Side-chain mutations in a minibinder against a Breoghania protein-tyrosine-phosphatase

The target is a protein-tyrosine-phosphatase from Breoghania, or possibly one domain of it, with the sequence MCNVLFVCPDNAVLGPMAEACLNRAACGEMRAFSAAVHPAGRLHPRVERLLRGRGHATDALQPKSWEIFALPHAPAPDLLIGLGLRLPFVEPEWNGHPQRRHWHLTALDGDPAAGDIPALYQAIKTAVSDFLLDENGPPMRRAG

The starting minibinder has the sequence SLEEIMEELKEMIREEFKKAEEEGDEEARQAVLALYVLVEYAERIKDPEEKRKKIELVQELFEEYLEERKKQ

Predicted complex (target, then binder):
Amino acid sequence: MCNVLFVCPDNAVLGPMAEACLNRAACGEMRAFSAAVHPAGRLHPRVERLLRGRGHATDALQPKSWEIFALPHAPAPDLLIGLGLRLPFVEPEWNGHPQRRHWHLTALDGDPAAGDIPALYQAIKTAVSDFLLDENGPPMRRAG
Amino acid sequence: SLEEIMEELKEMIREEFKKAEEEGDEEARQAVLALYVLVEYAERIKDPEEKRKKIELVQELFEEYLEERKKQ
């Protein structure tokens, strides 16, 4: 099981969409989570509405501090993916040794919340698809 | 059944999330979200014995959370 943690500016827009898309597309070999350094107070209402309209569960998509993934017993990240930011130089003390990636989203121009949410969703969905098909995709594959 | 226990636990955690949200208590909100992440991760455990042990751990952590809230 590969644990993927998307790290984004506020976990109200980009991270929730990436988490939802990857969890739908992955075949049980991966579990996606999302978090922020400075989480917003709530999931963006337009994002929540879009995700529910596309059949995603939204109960678990509330903005989270990335610190919770460094707590004892937490799912330890195997891969950190920066969305809409560069990963901070100072990170929590992870329980494992994650690899680090950064995704550049072609639809992202400035503040994600002020942008075209459906276009960002589609860009994220494409990035997830490319990630799953890429030979340099997930850092681990379990021998089955 | 374990499934009934997990669903009841998730509902109780959701109720605590709403309380923390209404109170504007960010520290509590994050603690509750951490518990919710653990429960959902435990649901994916295939081995019944491991799953049961993990759910029992989440119950213990949730009870500790509730005791801390009573002190306030």

All structures and effects described here are computed predictions, and none has been confirmed by experiment.

The first mutant is M12Q+L38F. Binder M12 has no steady contact with the target, while L38, on helix 2, only grazes target H73, A74 and P75. The pair is predicted to stabilize the complex and becomes the parent sequence. F38 packs against all three residues and target L71, and binder Y41 gains a hydrogen bond to target N3. Since Q12 makes no steady contact, the broader ring at 38 is the likelier cause.

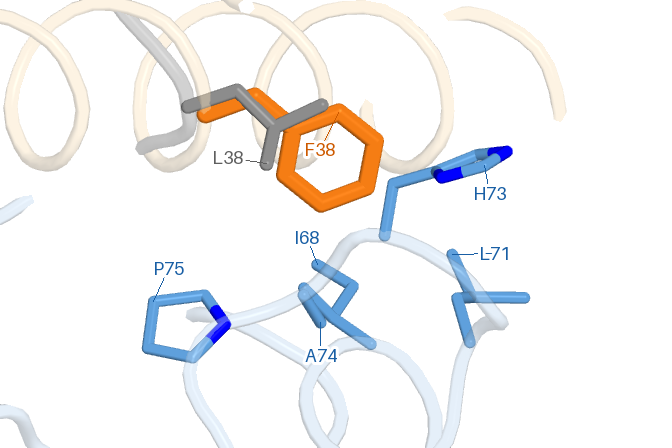
L38F beside target L71, H73, A74 and P75, with the old side chain in gray, the new one in orange and target residues in blue. Each close-up shows one of several predicted models, with close polar atoms joined by dashes; the text follows the consensus of the predictions, so the two can differ.

R14Y+A34V changes an arginine on helix 1 that forms a salt bridge with target D59 and an alanine on helix 2 that rests on target I68. It is predicted to destabilize the complex strongly. Y14 merely packs on D59, and V34 reaches target L71 while binder F38 loses it. Both the missing charge pair and crowding at 34 may contribute.

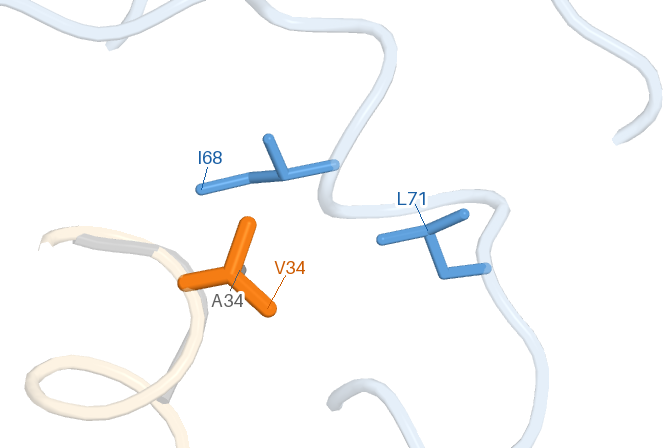
A34V with target I68 and L71.

In F17R+Y41H, the original F17 lies against target Q62, and Y41 hydrogen-bonds to target N3 and packs on F33 and P75. The complex is predicted to be stabilized, and both mutations enter the parent sequence. R17 keeps the Q62 contact, H41 settles on target A74 and P75, and binder V37 trades target F33 for I68. Arginine may suit the polar Q62 better, but the two effects cannot be separated.

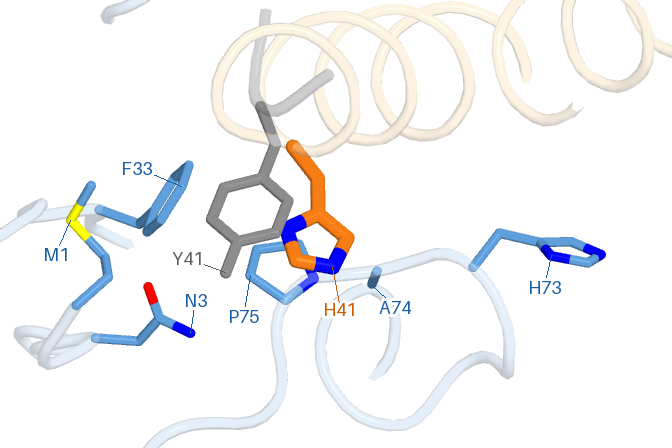
Y41H with target N3, F33, A74 and P75.

R17M+R29A+A34N+Y36F alters the binder's contacts with target Q62, I68 and A60, made by R17, A34 and Y36, along with R29, which hydrogen-bonds to the backbone of target A40, G41 and P63. Strong destabilization is predicted, and no binding arrangement can be modelled with confidence. Alanine cannot supply the side-chain hydrogen bonds of R29, which is one plausible cause among several.

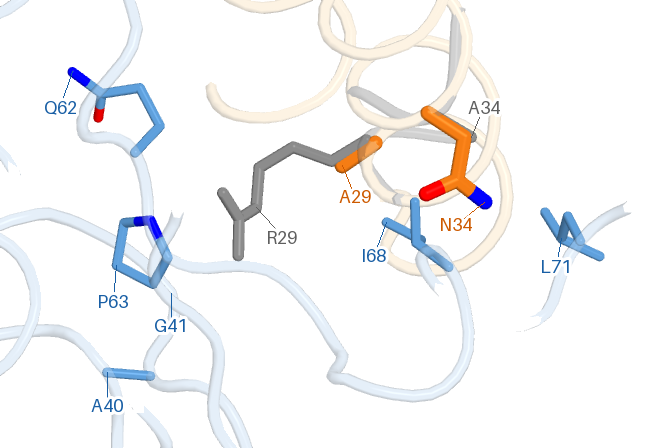
R29A and A34N, laid onto the parent's pose, near target A40, G41, P63 and I68.

R17D+R29E reverses the charge of the arginines that meet target Q62 and the backbone at A40, G41 and P63. This is predicted to destabilize the complex greatly. D17 hardly reaches Q62, and E29 only brushes G41. Arginine can donate hydrogen bonds to backbone carbonyls and a carboxylate cannot, which probably accounts for part of the loss.

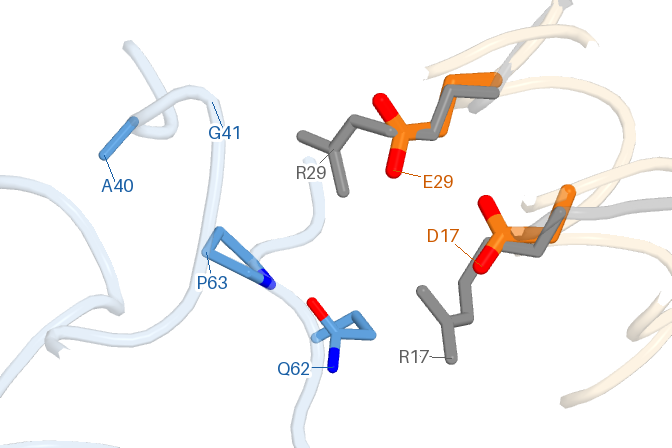
R29E and R17D with target A40, G41, Q62 and P63.

E21D+R29Y+Q30M+E40R replaces E21, which skims target G41 and R42, the backbone-binding R29, Q30, which hydrogen-bonds to the backbone of target P63 and S65, and E40, which pairs with target R31. The predicted result is a strongly destabilized complex. The binder adopts a different pose, with D21, Y29 and M30 gathered around target K125 and R40 at the backbone of target L132 and D134. Removing so many polar anchors probably leaves too little to hold the original site.

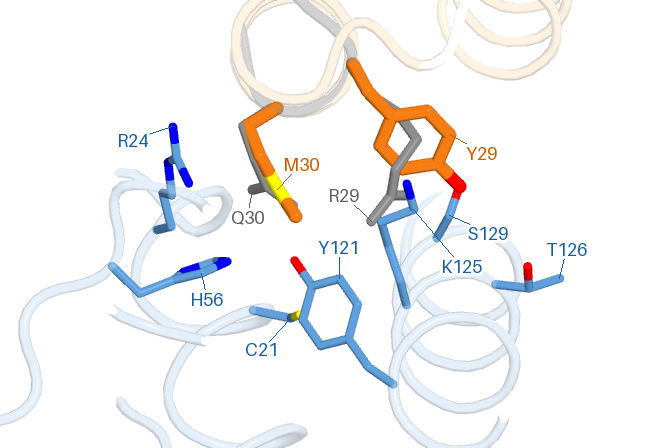
Q30M and R29Y, with the old binder laid onto the new pose, near target C21, R24, K125 and S129.

E40Q+R44W concerns two neighbors of target R31: binder E40 forms the salt bridge, and R44 packs on R31 and target M1 despite the nearby like charge. Predicted stability is essentially unchanged, so the parent sequence stays. Q40 packs on target F33, W44 lies on R31, and binder H41 gains a hydrogen bond to R31. The salt bridge appears dispensable, perhaps because a repulsion disappears with it.

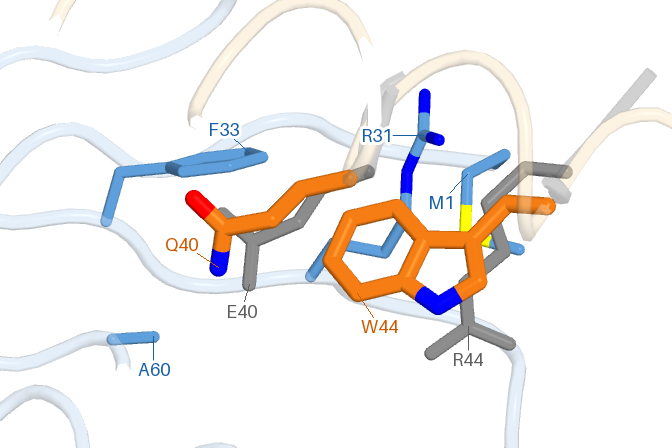
R44W and E40Q with target M1, R31 and F33.

R17V+L33V+E40Y+H41N changes R17 on target Q62, L33 on Q62 and K64, E40 on R31, and H41 on A74 and P75. The mutant is predicted to destabilize the complex. Y40 packs on target R31 and A60 and makes a backbone hydrogen bond with R31, but V17 and V33 largely give up Q62 and N41 retains only P75. The shorter side chains probably lose more than the tyrosine adds.

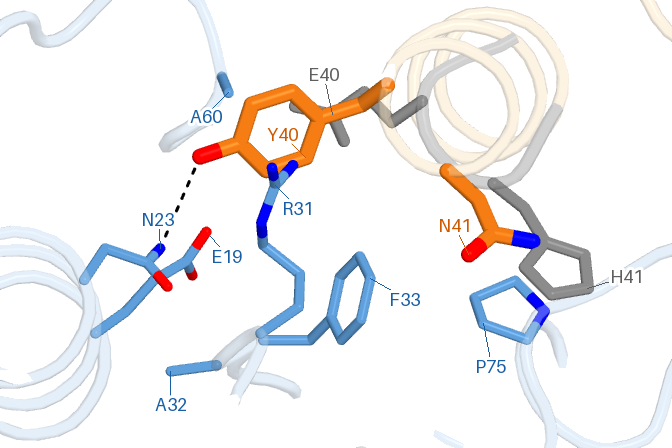
E40Y and H41N with target R31, A60 and P75.

In R14E+R17H+E26R+F38N, the outgoing residues are R14, paired with target D59, R17 on Q62, E26 at the fringe of A40 and G41, and F38 on L71, H73 and A74. A large destabilization is predicted. E14 and R26 find no steady partner, H17 scarcely meets Q62, and N38 touches only target A74 and P75. Binder R29 also loses its hydrogen bonds to target A40 and P63, so the damage seems spread across the interface.

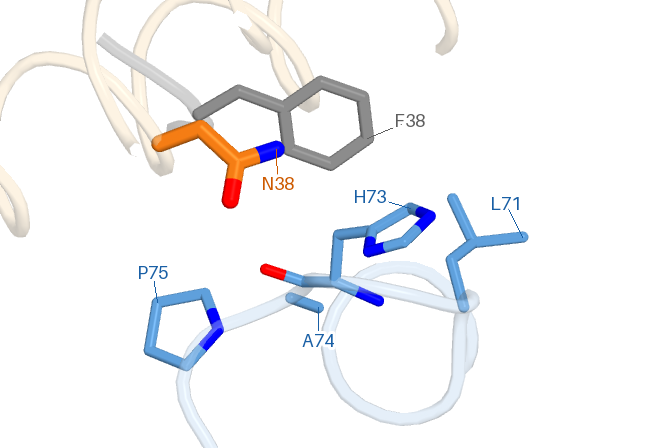
F38N with target L71, H73, A74 and P75.

A34W+Y36I+F38Y+H41W remodels helix 2 where it meets target I68, A60 and the loop from L71 to P75. The complex is predicted to be strongly destabilized, and the binder cannot be placed reliably. Three of the side chains grow, and tryptophan in place of the small A34 is a likely obstruction, although no contacts are available to show it.

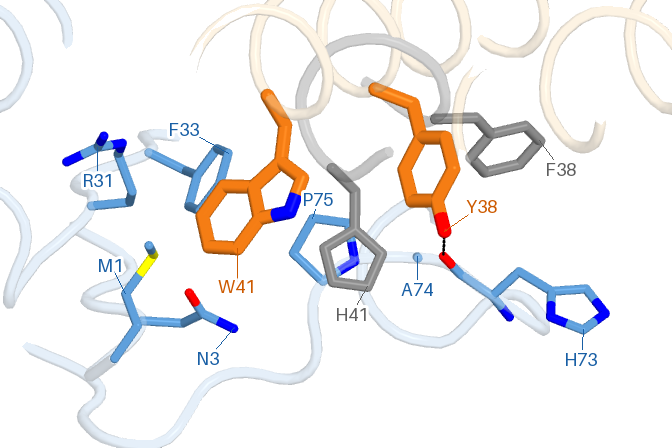
H41W and F38Y near target N3, H73, A74 and P75.

A34Y+L57T changes the alanine on target I68 and a helix 3 leucine that packs on target H73. It is predicted to destabilize the complex markedly. T57 still touches H73, and Y34 extends to target L71 and A74 and hydrogen-bonds to the backbone of P72. However, binder R14, L33 and V37 each lose a packing contact, suggesting that bulk at 34 props the binder away from the surface.

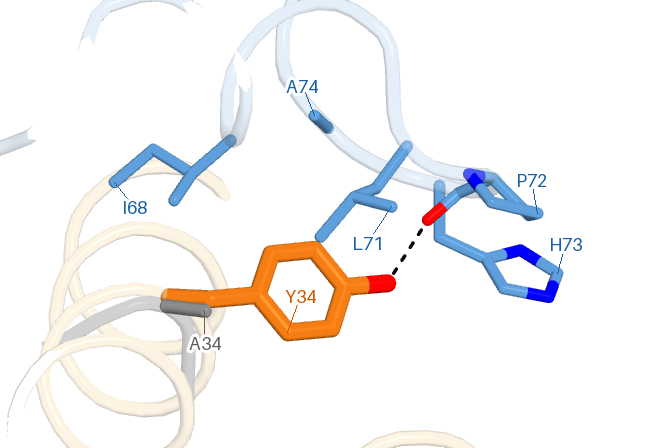
A34Y with target I68, L71, P72 and A74.

V32A+E40Q+K54Q+F62L combines two residues without steady target contacts, V32 and F62, with E40, the partner of target R31, and K54, which grazes target H73. The combination is predicted to stabilize the complex and becomes the parent sequence. Q40 packs on target F33 and makes a backbone hydrogen bond with R31, Q54 hydrogen-bonds to the backbone of H73, and A32 and L62 remain out of contact. The new bond from helix 3 is a plausible contributor, though no mutant isolates it.

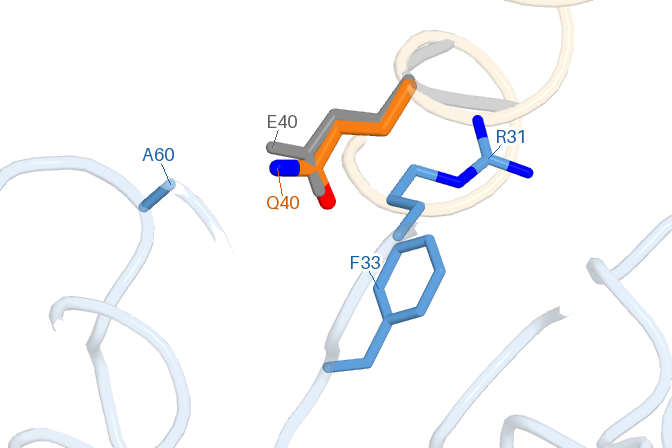
E40Q with target R31, F33 and A60.

R44S+E67A shortens R44, which lies on target M1 and R31, and E67, which has no steady target contact. The prediction shows no appreciable change, and the parent sequence is kept. S44 touches only M1, and A67 stays clear of the target. Lost packing may be offset by relief of the repulsion with R31, or position 44 may simply matter little.

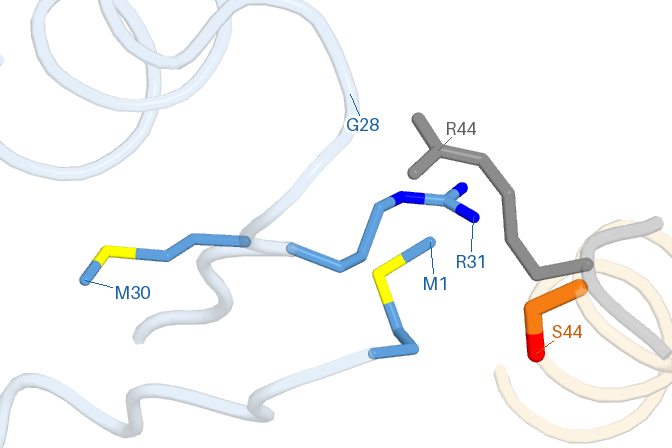
R44S with target M1 and R31.

R29F+V37I+R44P+K46R alters R29 at the backbone of target A40 and P63, V37 on target K64, I68, F69 and P75, R44 beside target R31, and the non-contacting loop residue K46. Predicted stability falls sharply. I37 adds target F33 and A74, but F29 makes only glancing contacts and binder R17 leaves target Q62. P44 still touches R31, and R46 has no partner. The lost hydrogen bonds at 29 and a helix-disturbing proline are both likely liabilities, so I37 cannot be judged separately.

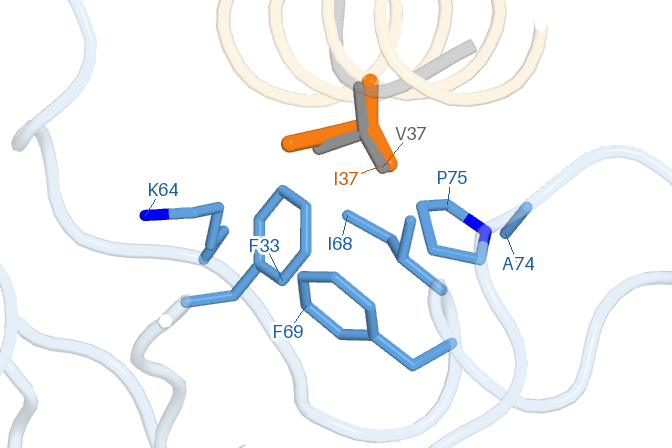
V37I with target F33, K64, I68, F69, A74 and P75.

E21A+E26G+Q54G+L57R changes two glutamates at the margin of the target loop spanning P39 to R42, together with Q54 and L57, which both engage target H73. It is predicted to destabilize the complex severely. The pose shifts, and of the new residues only R57 holds a steady contact, with H73. Binder R14, R17 and R29 each lose an interaction. The missing Q54 hydrogen bond may contribute, as may two glycines, which tend to loosen helices.

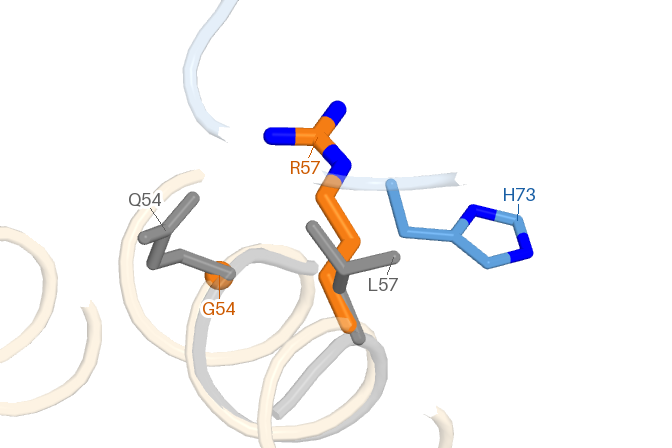
L57R and Q54G at target H73, with the old binder laid onto the new pose.

F38M+H41W+R44F+L57I exchanges F38, H41 and L57, which surround the target loop from L71 to P75, and R44 beside target R31. The complex is predicted to be about as stable as before, and the parent sequence stands. M38 packs on target L71 and H73, W41 on N3 and P75, F44 on R31 and I57 on H73. This region seems to accept varied nonpolar shapes, and W41 alone is unlikely to explain the earlier loss with A34W+Y36I+F38Y+H41W.

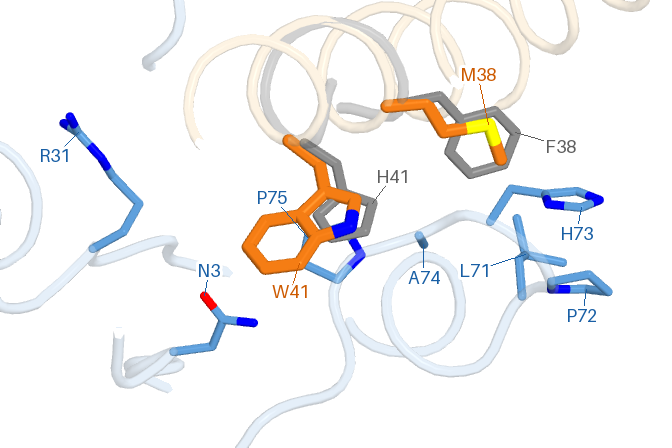
F38M and H41W with target N3, L71, H73 and P75.

R14D+R17Y replaces the helix 1 arginines that contact target D59 and Q62. Destabilization of the complex is predicted. Y17 packs on Q62 and adds a hydrogen bond to it, but D14 has no steady contact and binder H41 loses target A74. Putting an acid in place of the partner of D59 is the likelier cause, in keeping with the other mutants at 14.

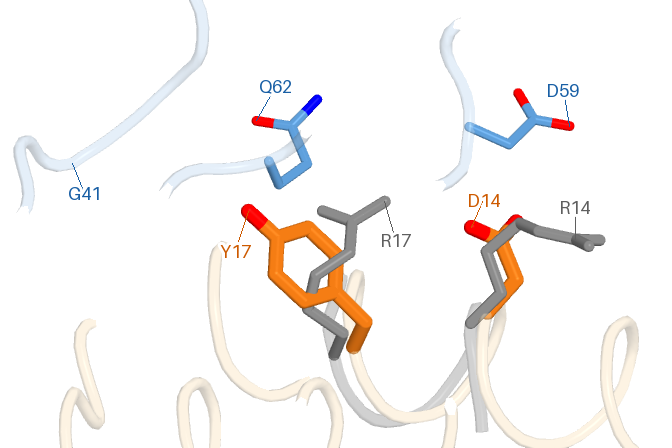
R17Y and R14D with target D59 and Q62.

R29H+L33P+F38L+L57Q changes R29 at the backbone of target A40 and P63, L33 on target K64, F38 on L71, H73 and A74, and L57 on H73. The complex is predicted to be heavily destabilized. H29 bonds only to the backbone of target G41, L38 loses L71, and P33 and Q57 keep their partners. Binder Q30 loses its hold on target P63, K64 and S65, possibly because proline distorts that part of helix 2.

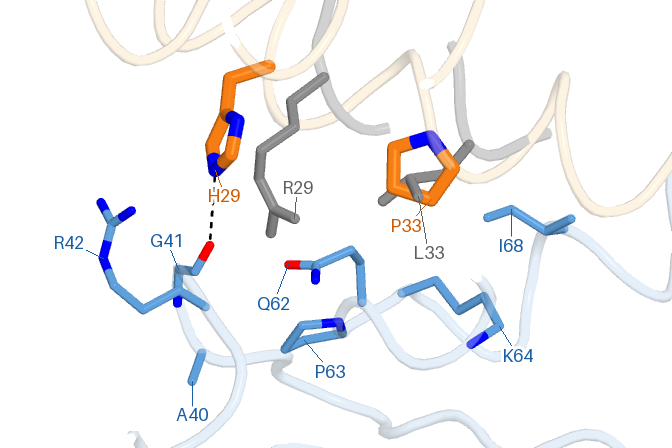
R29H and L33P with target A40, G41, P63 and K64.

A34L+Q40D modifies the alanine on target I68 and the glutamine that meets target R31 and F33. The pair is predicted to destabilize the complex strongly. L34 still packs on I68 and D40 forms a salt bridge with R31, yet binder R14, R17 and R29 all lose packing contacts. As with the other enlargements at 34, a wedging effect is plausible, though D40 may share the cost.

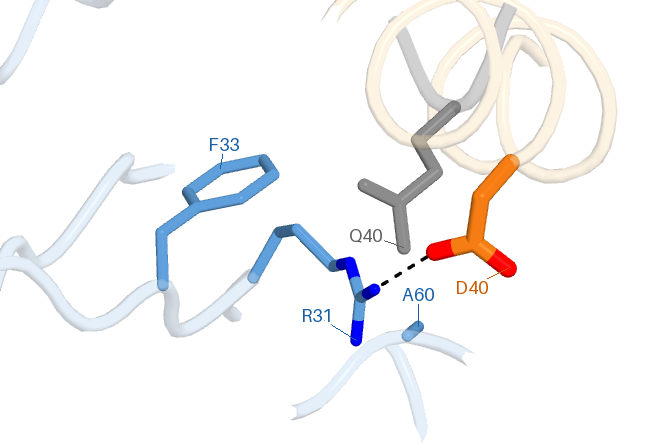
Q40D with target R31, F33 and A60.

The best design overall carries M12Q+F17R+V32A+L38F+E40Q+Y41H+K54Q+F62L. It is predicted to form a far more stable complex than the starting minibinder, with a confidently modelled interface, and its sequence is SLEEIMEELKEQIREERKKAEEEGDEEARQAALALYVFVQHAERIKDPEEKRKQIELVQELLEEYLEERKKQ

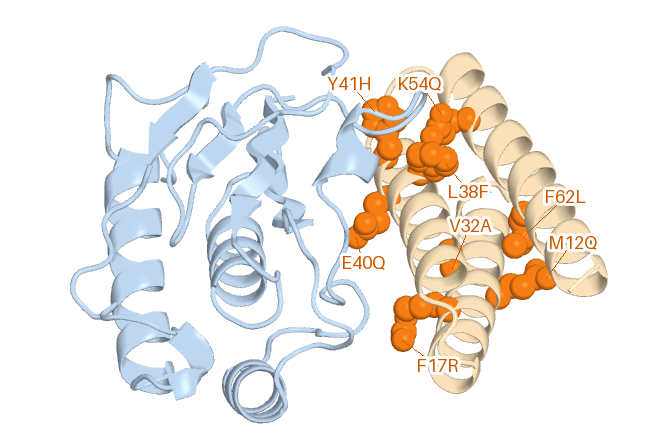
The final complex, with the target in pale blue, the binder in pale orange and side chains that differ from the start as orange spheres.

The predictions favor a binder with polar anchors beside a closely fitted nonpolar patch. The anchors are R14, paired with target D59, and R29 and Q30, which hydrogen-bond to the target backbone at A40, P63 and S65, supported by R17 on target Q62. The patch calls for alanine at binder position 34 against target I68, with L33 and V37 packed alongside. A large nonpolar side chain at 38, phenylalanine or methionine, suits target L71 and H73, and helix 3 meets H73 well with glutamine at 54 and leucine or isoleucine at 57. Neutral glutamine serves at 40, histidine or tryptophan fits at 41, and 44 tolerates both small and aromatic residues.

The predictions disfavor replacing R14 or R29, enlarging A34, and placing proline or glycine in the contacting helices. These preferences are inferred from mutants with several changes at once, and they suggest that an added contact is of little use when it displaces those already holding the binder in place.